Interviewer: A loop proline lies at the heart of this site on our target, a bacterial DUF4242 domain-containing protein.

Target sequence: MPRYIVERTVPKMSQEEWRDVGNRVVQSAAEMPGVTWIKCSISESEGKTYCEFEAPNAESLREHSRRASLPYDRVIPVEMQVDPSMFR

Starting minibinder: GSEPEDEEEWRELRRVMIELRLAALRRGLEKEFEEYARQIFELAGSPKTKIRWARAALERYRRSS

Predicted structure:
């Protein structure tokens, strides 16, 4: 399954607002076959989120964002992932 | 009747979006702005919510070199 990072610029949000955003992301993915939210890295100081998904194509993530009512900057294809276990 | 807070908030949103467009033009990103503007309009809810997101984007456009 292809993998993507959705980059967003976000306003400062309360804990409750973050929960609402997370719930909308979950709900949107549940409505869309093949879209799975994996994780999201958040930099509150930079107002940025980088959320990783599996999806059939990038357009599915643009639609996912539309359904979740969340603006995005880019949908970035992840062509390779590496981790320390691959290196001695 | 009209609600002054609503109309003022819509005026403020228009102002912020104009500034965002200008910031995008200075960076050669007008096409990206048009897509982002569409996304802002699709946000659920009041102009206050849209203003918050648009301001966050404007702040980022102004900081990027």
């Amino acid at each position: 399954m292809p993998r993507y990072i959705v980059e967003r610029t976000v306003p400062k949000m309360s804990q409750e607002e973050w929960r609402d955003v997370g719930n909308r992301v979950v709900q949107s993915a549940a409505e869309m076959p093949g879209v799975t939210w994996i994780k999201c890295s958040i930099s509150e100081s930079e107002g940025k989120t980088y959320c990783e998904f599996e999806a059939p194509n990038a357009e599915s993530l643009r639609e996912h964002s539309r359904r979740a009512s969340l603006p995005y900057d880019r949908v970035i294809p992840v062509e390779m992932q590496v981790d320390p276990s691959m290196f001695r | 009747g009209s609600e002054p807070e609503d109309e003022e908030e819509w005026r403020e949103l228009r102002r912020v979006m104009i500034e965002l467009r200008l910031a995008a033009l200075r960076r050669g990103l007008e096409k990206e702005f048009e897509e982002y503007a569409r996304q802002i309009f699709e946000l659920a809810g009041s102009p206050k919510t849209k203003i918050r997101w648009a301001r966050a984007a404007l702040e980022r456009y102004r900081r990027s070199s």

How do they meet?

Designer: Every structure and outcome here is computed, not measured. Binder Tyr36, Gln39, Leu43 and Trp53 gather around that proline, target Pro71. Along the binder's third helix, Ala56 rests on target Pro11, while Arg52 and Arg60 form salt bridges with target Glu17 and Glu46, respectively. Each mutant is compared with the parent, the best design so far.

Interviewer: Suppose W53K is introduced into the binder. What happens to its binding?

Designer: It is predicted to weaken. Binder Trp53 lies against target Val10, Pro11, Leu70 and Pro71, and the lysine mutant finds no reliable placement. A charged tip probably suits this nonpolar patch poorly.

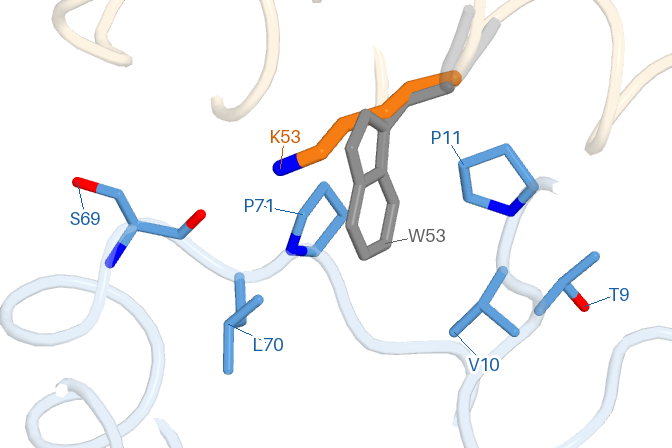
W53K laid onto the parent's pose, with the old side chain gray, the new one orange and target residues, including Val10, Pro11, Leu70 and Pro71, blue. Here and below, any dashes link polar atoms that lie close in one sampled model; the text goes by what most predictions agree on, which may be fewer bonds.

Interviewer: Claim: the mutant with A57Q and R60Q binds better than the parent. Agree or disagree?

Designer: Agree; it is predicted to bind far better and becomes the parent. Binder Ala57 only grazes target Thr9, whereas Gln57 lies against it and hydrogen-bonds to target Thr9 and Asp73. Binder Gln60 loses arginine's salt bridge to target Glu46 and contact with Lys48, but keeps the Thr9 contact and the hydrogen bond to Glu46's backbone. The new hydrogen bonds may explain the gain, though neither replacement is tested alone.

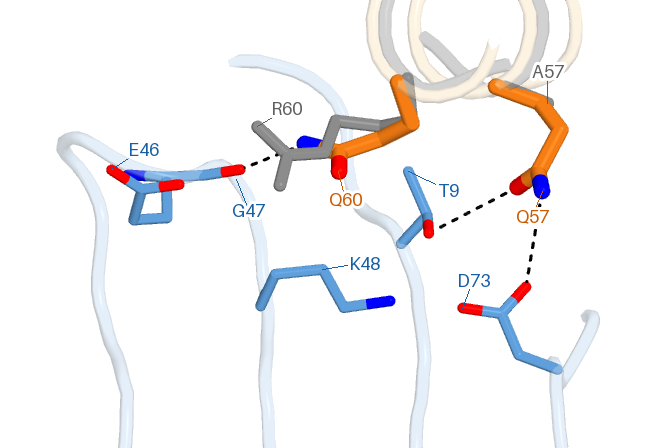
R60Q and A57Q beside target Thr9, Glu46, Lys48 and Asp73.

Interviewer: Were the binder to carry R52M, how would it fare?

Designer: Likely on par with the parent, which stays. Methionine keeps binder Arg52's contact with target Pro11, but loses the salt bridge to Glu17 and the hydrogen bond to Lys12's backbone. Those polar links appear dispensable.

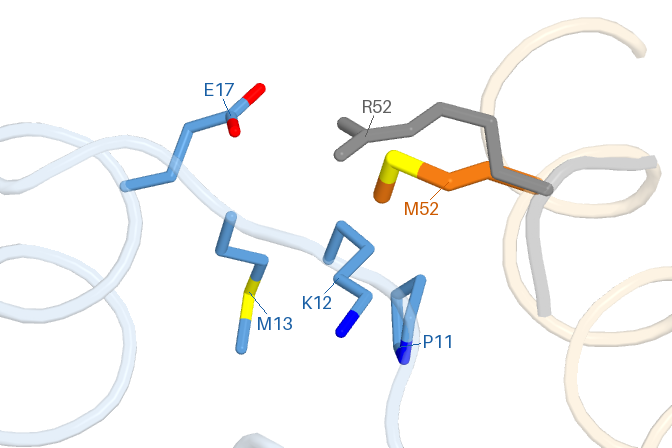
R52M beside target Pro11, Lys12 and Glu17.

Interviewer: Suppose Q39Y, R52V, W53Q and R63N go in together. What happens?

Designer: Predicted binding weakens greatly, and no dependable pose emerges. In the parent, binder Gln39 and Arg63 hydrogen-bond to the backbones of target Tyr72 and Glu46, binder Arg52 pairs with target Glu17, and binder Trp53 covers the nonpolar patch. Losing that ring is a plausible cause, given W53K, but any of the replacements may contribute.

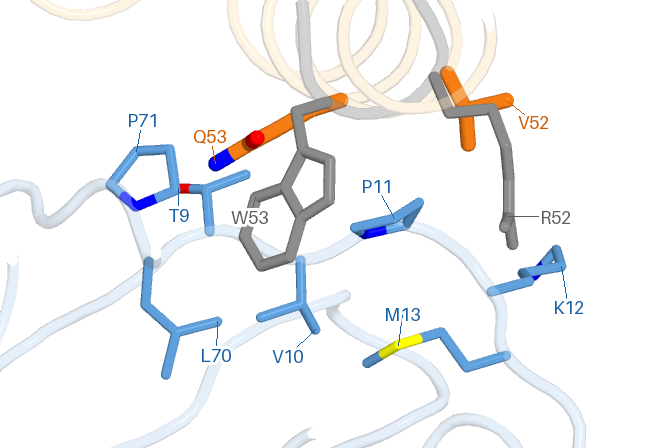
W53Q and R52V laid onto the parent's pose, near target Val10, Pro11, Lys12 and Pro71.

Interviewer: Claim: E8A with W10R beats the parent. Do you agree?

Designer: No; predicted binding is about equal, so neither is kept. Both positions lie in the binder's first helix and make no lasting target contact before or after.

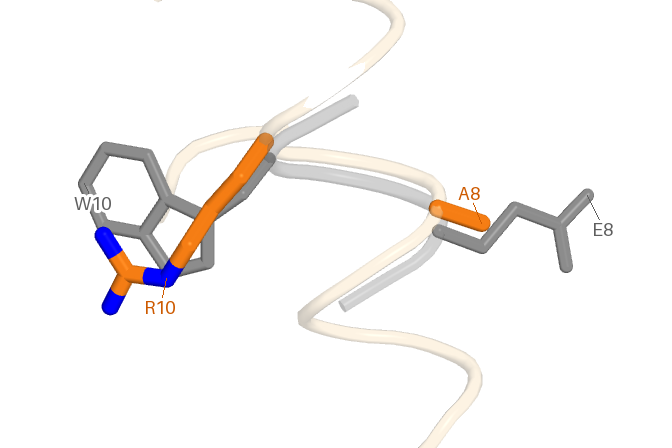
E8A and W10R, with no target residue near enough to draw.

Interviewer: How would a binder carrying R52E fare?

Designer: Worse than the parent, by prediction. Binder Glu52 still touches target Pro11, but trades arginine's polar links for a negative charge near target Glu17. Since neutral methionine is tolerated, repulsion is a likelier cause than the missing salt bridge.

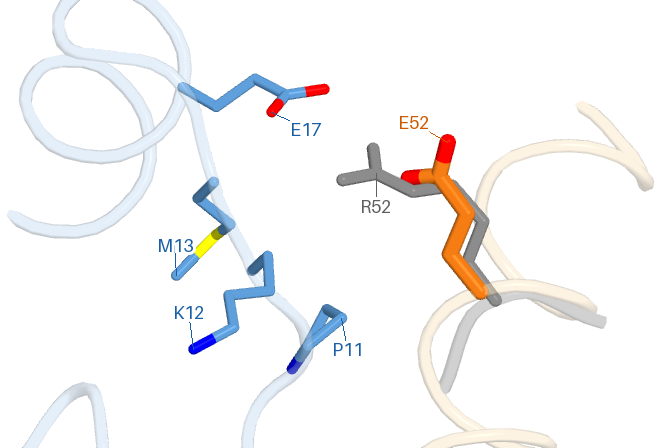
R52E beside target Pro11, Lys12 and Glu17.

Interviewer: Suppose the replacement is W53F. What happens to binding?

Designer: It is expected to improve, and this mutant becomes the parent. Phenylalanine meets the same target residues as tryptophan: Val10, Pro11, Leu70 and Pro71. Binder Leu43 now reaches target Leu70, while binder Gln39 leaves target Pro71. The smaller ring may let the nonpolar surfaces settle together more comfortably.

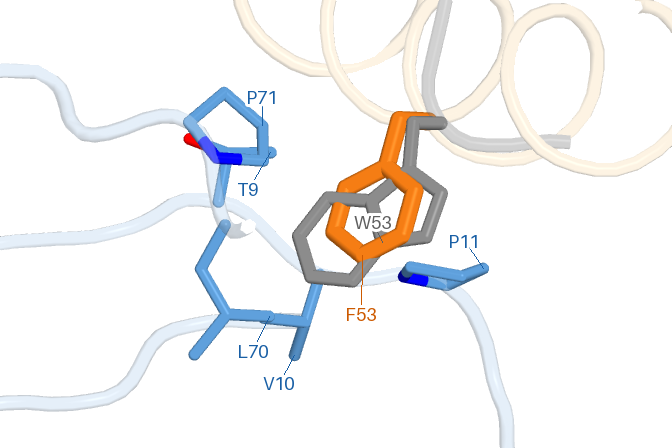
W53F among target Val10, Pro11, Leu70 and Pro71.

Interviewer: Claim: F53V with A56T makes a better binder. Agree or disagree?

Designer: Disagree; it is predicted to bind far worse, with no trustworthy pose. Valine may be too short to cover the patch beneath binder Phe53, and threonine adds bulk and polarity where binder Ala56 meets target Pro11. Their effects cannot be separated.

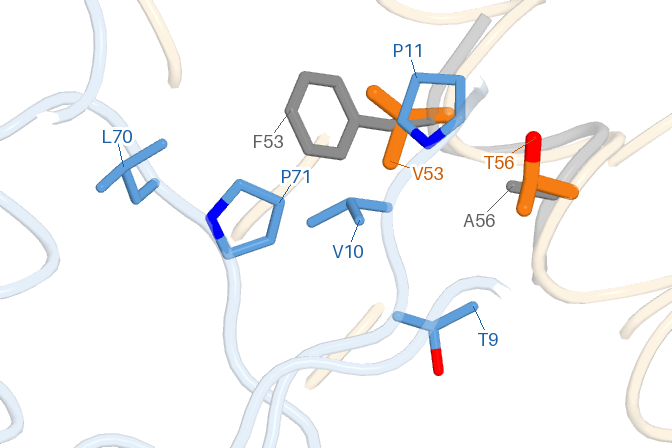
F53V and A56T near target Val10, Pro11, Leu70 and Pro71.

Interviewer: Were the binder to carry G45V, how would it compare?

Designer: Likely better than the parent, so it is carried forward. Gly45, in a binder loop, has no persistent target contact, and valine merely brushes target Ser69. So light a touch does not really explain the gain.

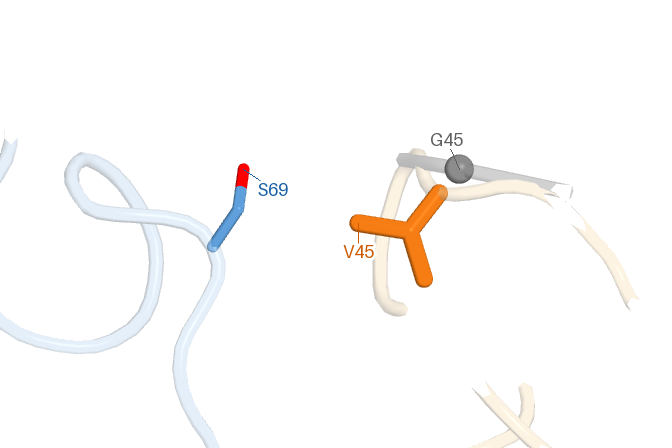
G45V near target Ser69.

Interviewer: Suppose E32D is introduced. What changes?

Designer: Probably little in predicted binding, and the parent stays. This position in the binder's second helix keeps its negative charge, and neither side chain steadily engages the target.

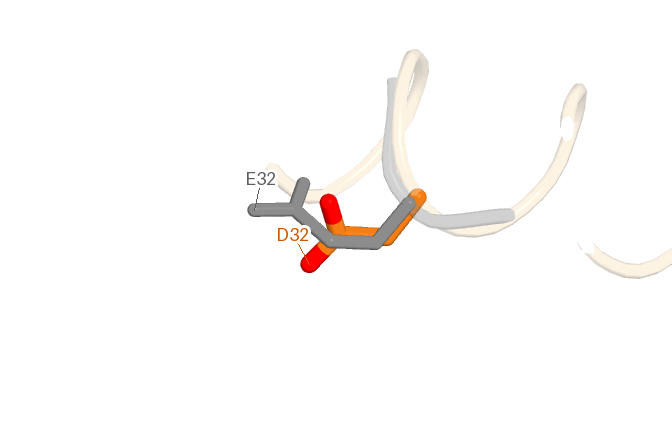
E32D, with no target residue close enough to show.

Interviewer: Claim: combining Q39V, V45T, R52F and A56W improves on the parent. Agreed?

Designer: No; modelled binding is far worse, and the mutant cannot be placed with confidence. In the parent, binder Gln39 hydrogen-bonds to target Tyr72's backbone, binder Val45 skims target Ser69, and binder Arg52 and Ala56 touch target Pro11. Large rings might crowd that proline, and valine's side chain cannot hydrogen-bond, but no single cause is isolated.

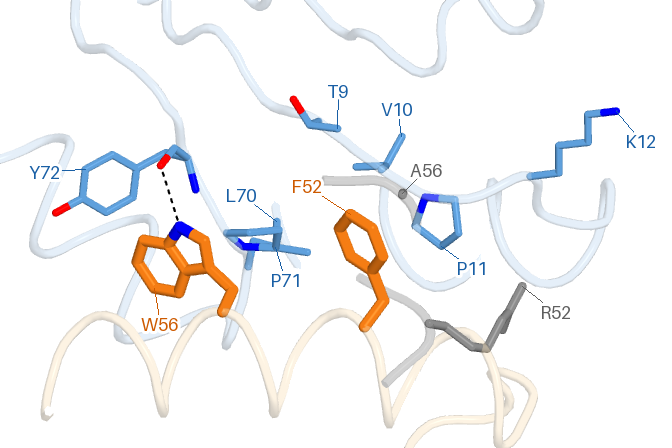
R52F and A56W near target Pro11, Lys12, Pro71 and Tyr72.

Interviewer: Were the binder to carry R63K, how would it fare?

Designer: Likely level with the parent, which stays. Binder Lys63 retains the salt bridge to target Glu46 while losing arginine's packing and backbone hydrogen bond there. A positive charge seems to be enough.

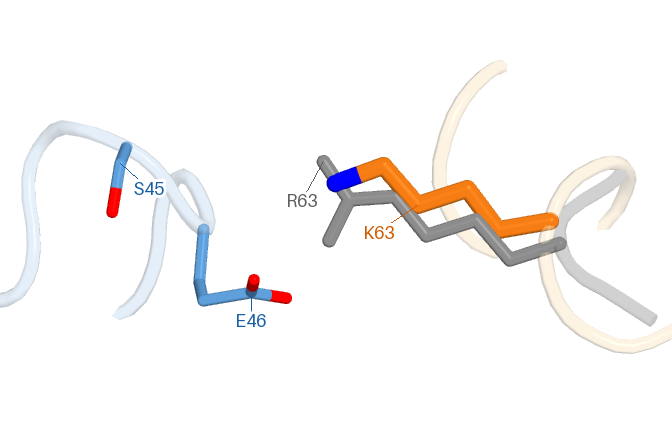
R63K beside target Ser45 and Glu46.

Interviewer: Suppose E35R, A44Q, Q57F and R63Y are introduced. What happens to binding?

Designer: It is predicted to weaken. Binder Phe57 touches target Thr9 and Asp73 but cannot make glutamine's hydrogen bonds, and binder Tyr63 loses hold of target Glu46. Binder position 35 loses a faint contact with target Tyr72, while position 44 still grazes target Ser69. The lost polar links probably matter, though their shares are unknown.

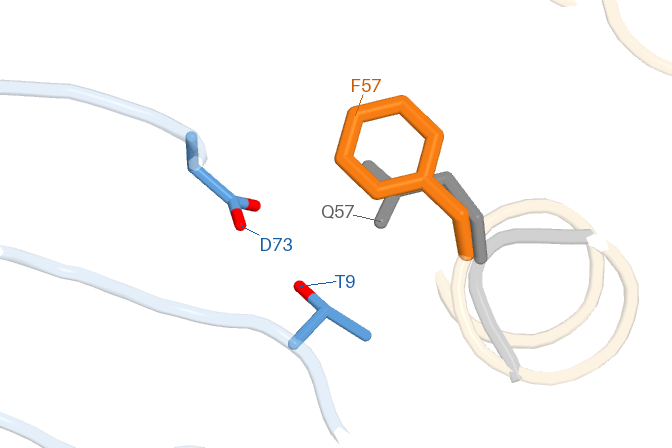
Q57F beside target Thr9 and Asp73.

Interviewer: Claim: L43A with Q60R binds better than the parent. Agree or disagree?

Designer: Disagree; computed binding is far worse. Binder Ala43 keeps leucine's contact with target Ser69 but no longer reaches Leu70 or Pro71. Binder Arg60 exchanges the hydrogen bond to target Glu46's backbone for one to Thr9 and a salt bridge to Asp73, and sits near the target's positive Lys48. Lost packing, repulsion or both could be responsible.

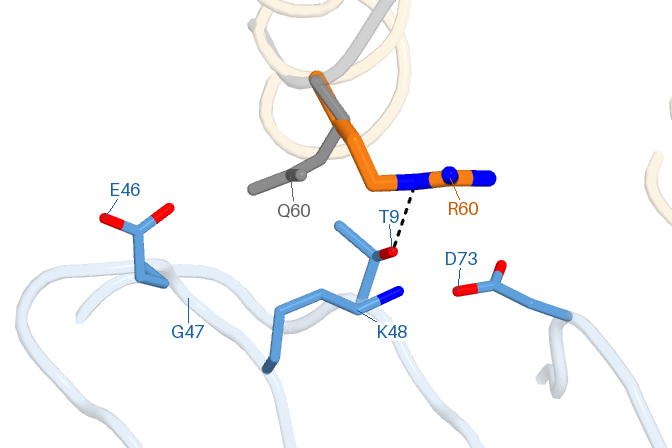
Q60R beside target Thr9, Glu46, Lys48 and Asp73.

Interviewer: How would the binder fare with L43M and A44K?

Designer: Likely on par, so the parent stands. Binder Met43 loses target Leu70 but still reaches Ser69 and Pro71, and binder Lys44, like alanine, only skims target Ser69. A flexible nonpolar chain seems an adequate substitute for leucine.

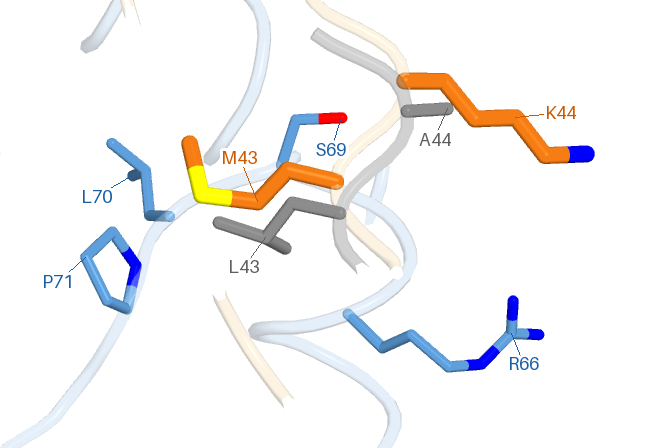
L43M and A44K near target Arg66, Ser69, Leu70 and Pro71.

Interviewer: Suppose E8A goes in alone. What happens?

Designer: Little change in binding is expected, and it is not kept. Neither glutamate nor alanine at this binder position holds any steady contact with the target.

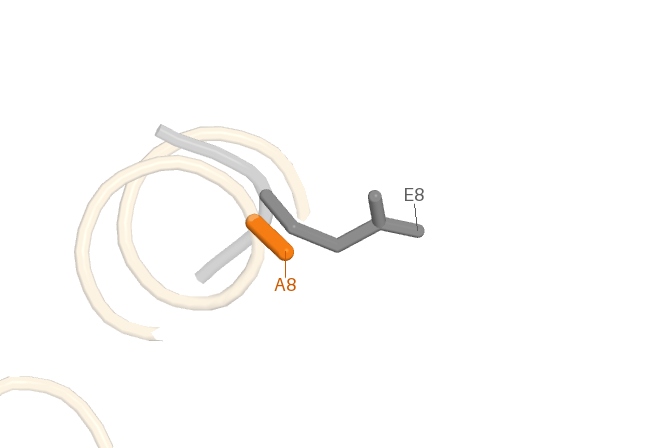
E8A, with no target residue within drawing distance.

Interviewer: Claim: the L43F mutant is a better binder. Do you agree?

Designer: No; it is predicted to bind worse. Binder Phe43 touches target Ser69, Leu70 and Pro71 just as leucine does, so the contacts do not explain the loss. Perhaps a rigid ring fits less comfortably than leucine or methionine.

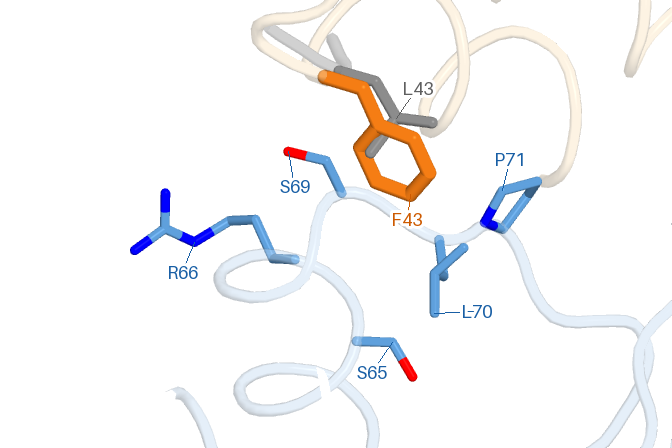
L43F near target Ser69, Leu70 and Pro71.

Interviewer: Were the binder to carry R27A, E35D, A44K and R63K, how would it fare?

Designer: Likely better than the parent, and all are kept. Binder position 27 has no steady target contact either way, and Asp35 loses glutamate's faint touch on target Tyr72. Binder Lys44 still grazes target Ser69, and binder Lys63 keeps only the salt bridge to target Glu46. R63K alone changes little, as does A44K alongside L43M, and the contacts leave this gain unexplained.

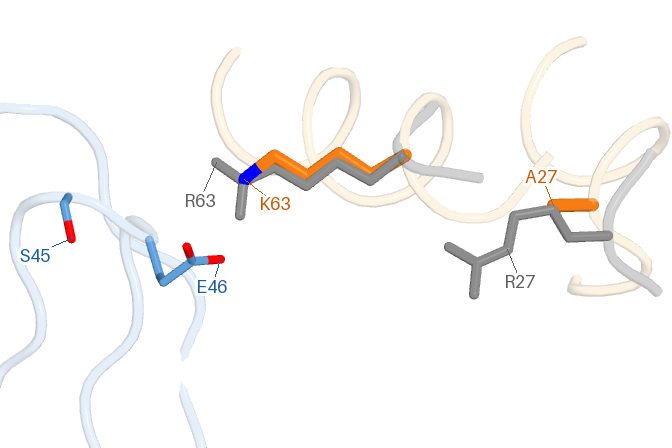
R63K and R27A, with target Ser45 and Glu46.

Interviewer: Which design is best overall?

Designer: That last mutant, which carries R27A, E35D, A44K, G45V, W53F, A57Q, R60Q and R63K. It is predicted to bind far better than the starting design, with a confidently modelled interface.

Final sequence: GSEPEDEEEWRELRRVMIELRLAALRAGLEKEFEDYARQIFELKVSPKTKIRFARAQLEQYRKSS

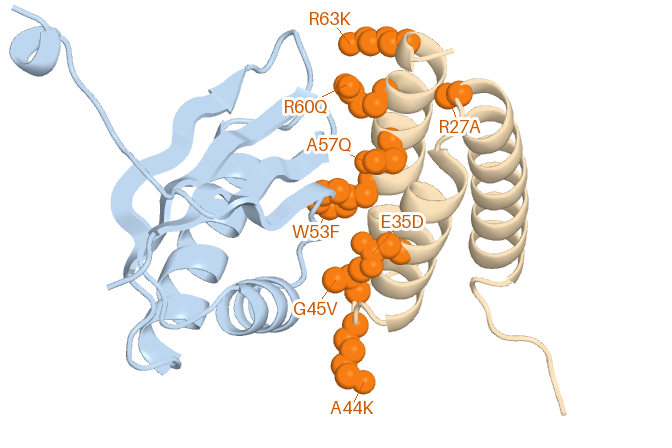
The whole final complex, with the target pale blue, the binder pale orange and side chains that differ from the start as orange spheres.

Interviewer: What does this target want from a binder?

Designer: The predictions favor a nonpolar center with polar contacts beside it. Binder position 53 does best with an aromatic ring, phenylalanine over tryptophan, against target Val10, Pro11, Leu70 and Pro71. Binder position 43 suits leucine or methionine. Around them, binder Tyr36 and the small Ala56 rest on the target's prolines, and binder Gln39 hydrogen-bonds to target Tyr72's backbone, though none of these is tested alone.

The predictions also favor glutamines together at binder positions 57 and 60, reaching target Thr9, Asp73 and the Glu46 backbone, and accept either lysine or arginine at binder position 63, facing target Glu46. Binder position 52 takes arginine or methionine, but negative charge there, beside target Glu17, is best avoided. So are lysine at binder position 53 and phenylalanine at 43. Combined replacements warn, less directly, against shrinking binder residue 43, losing the ring at 53, enlarging 56 or giving up the hydrogen bonds at 57.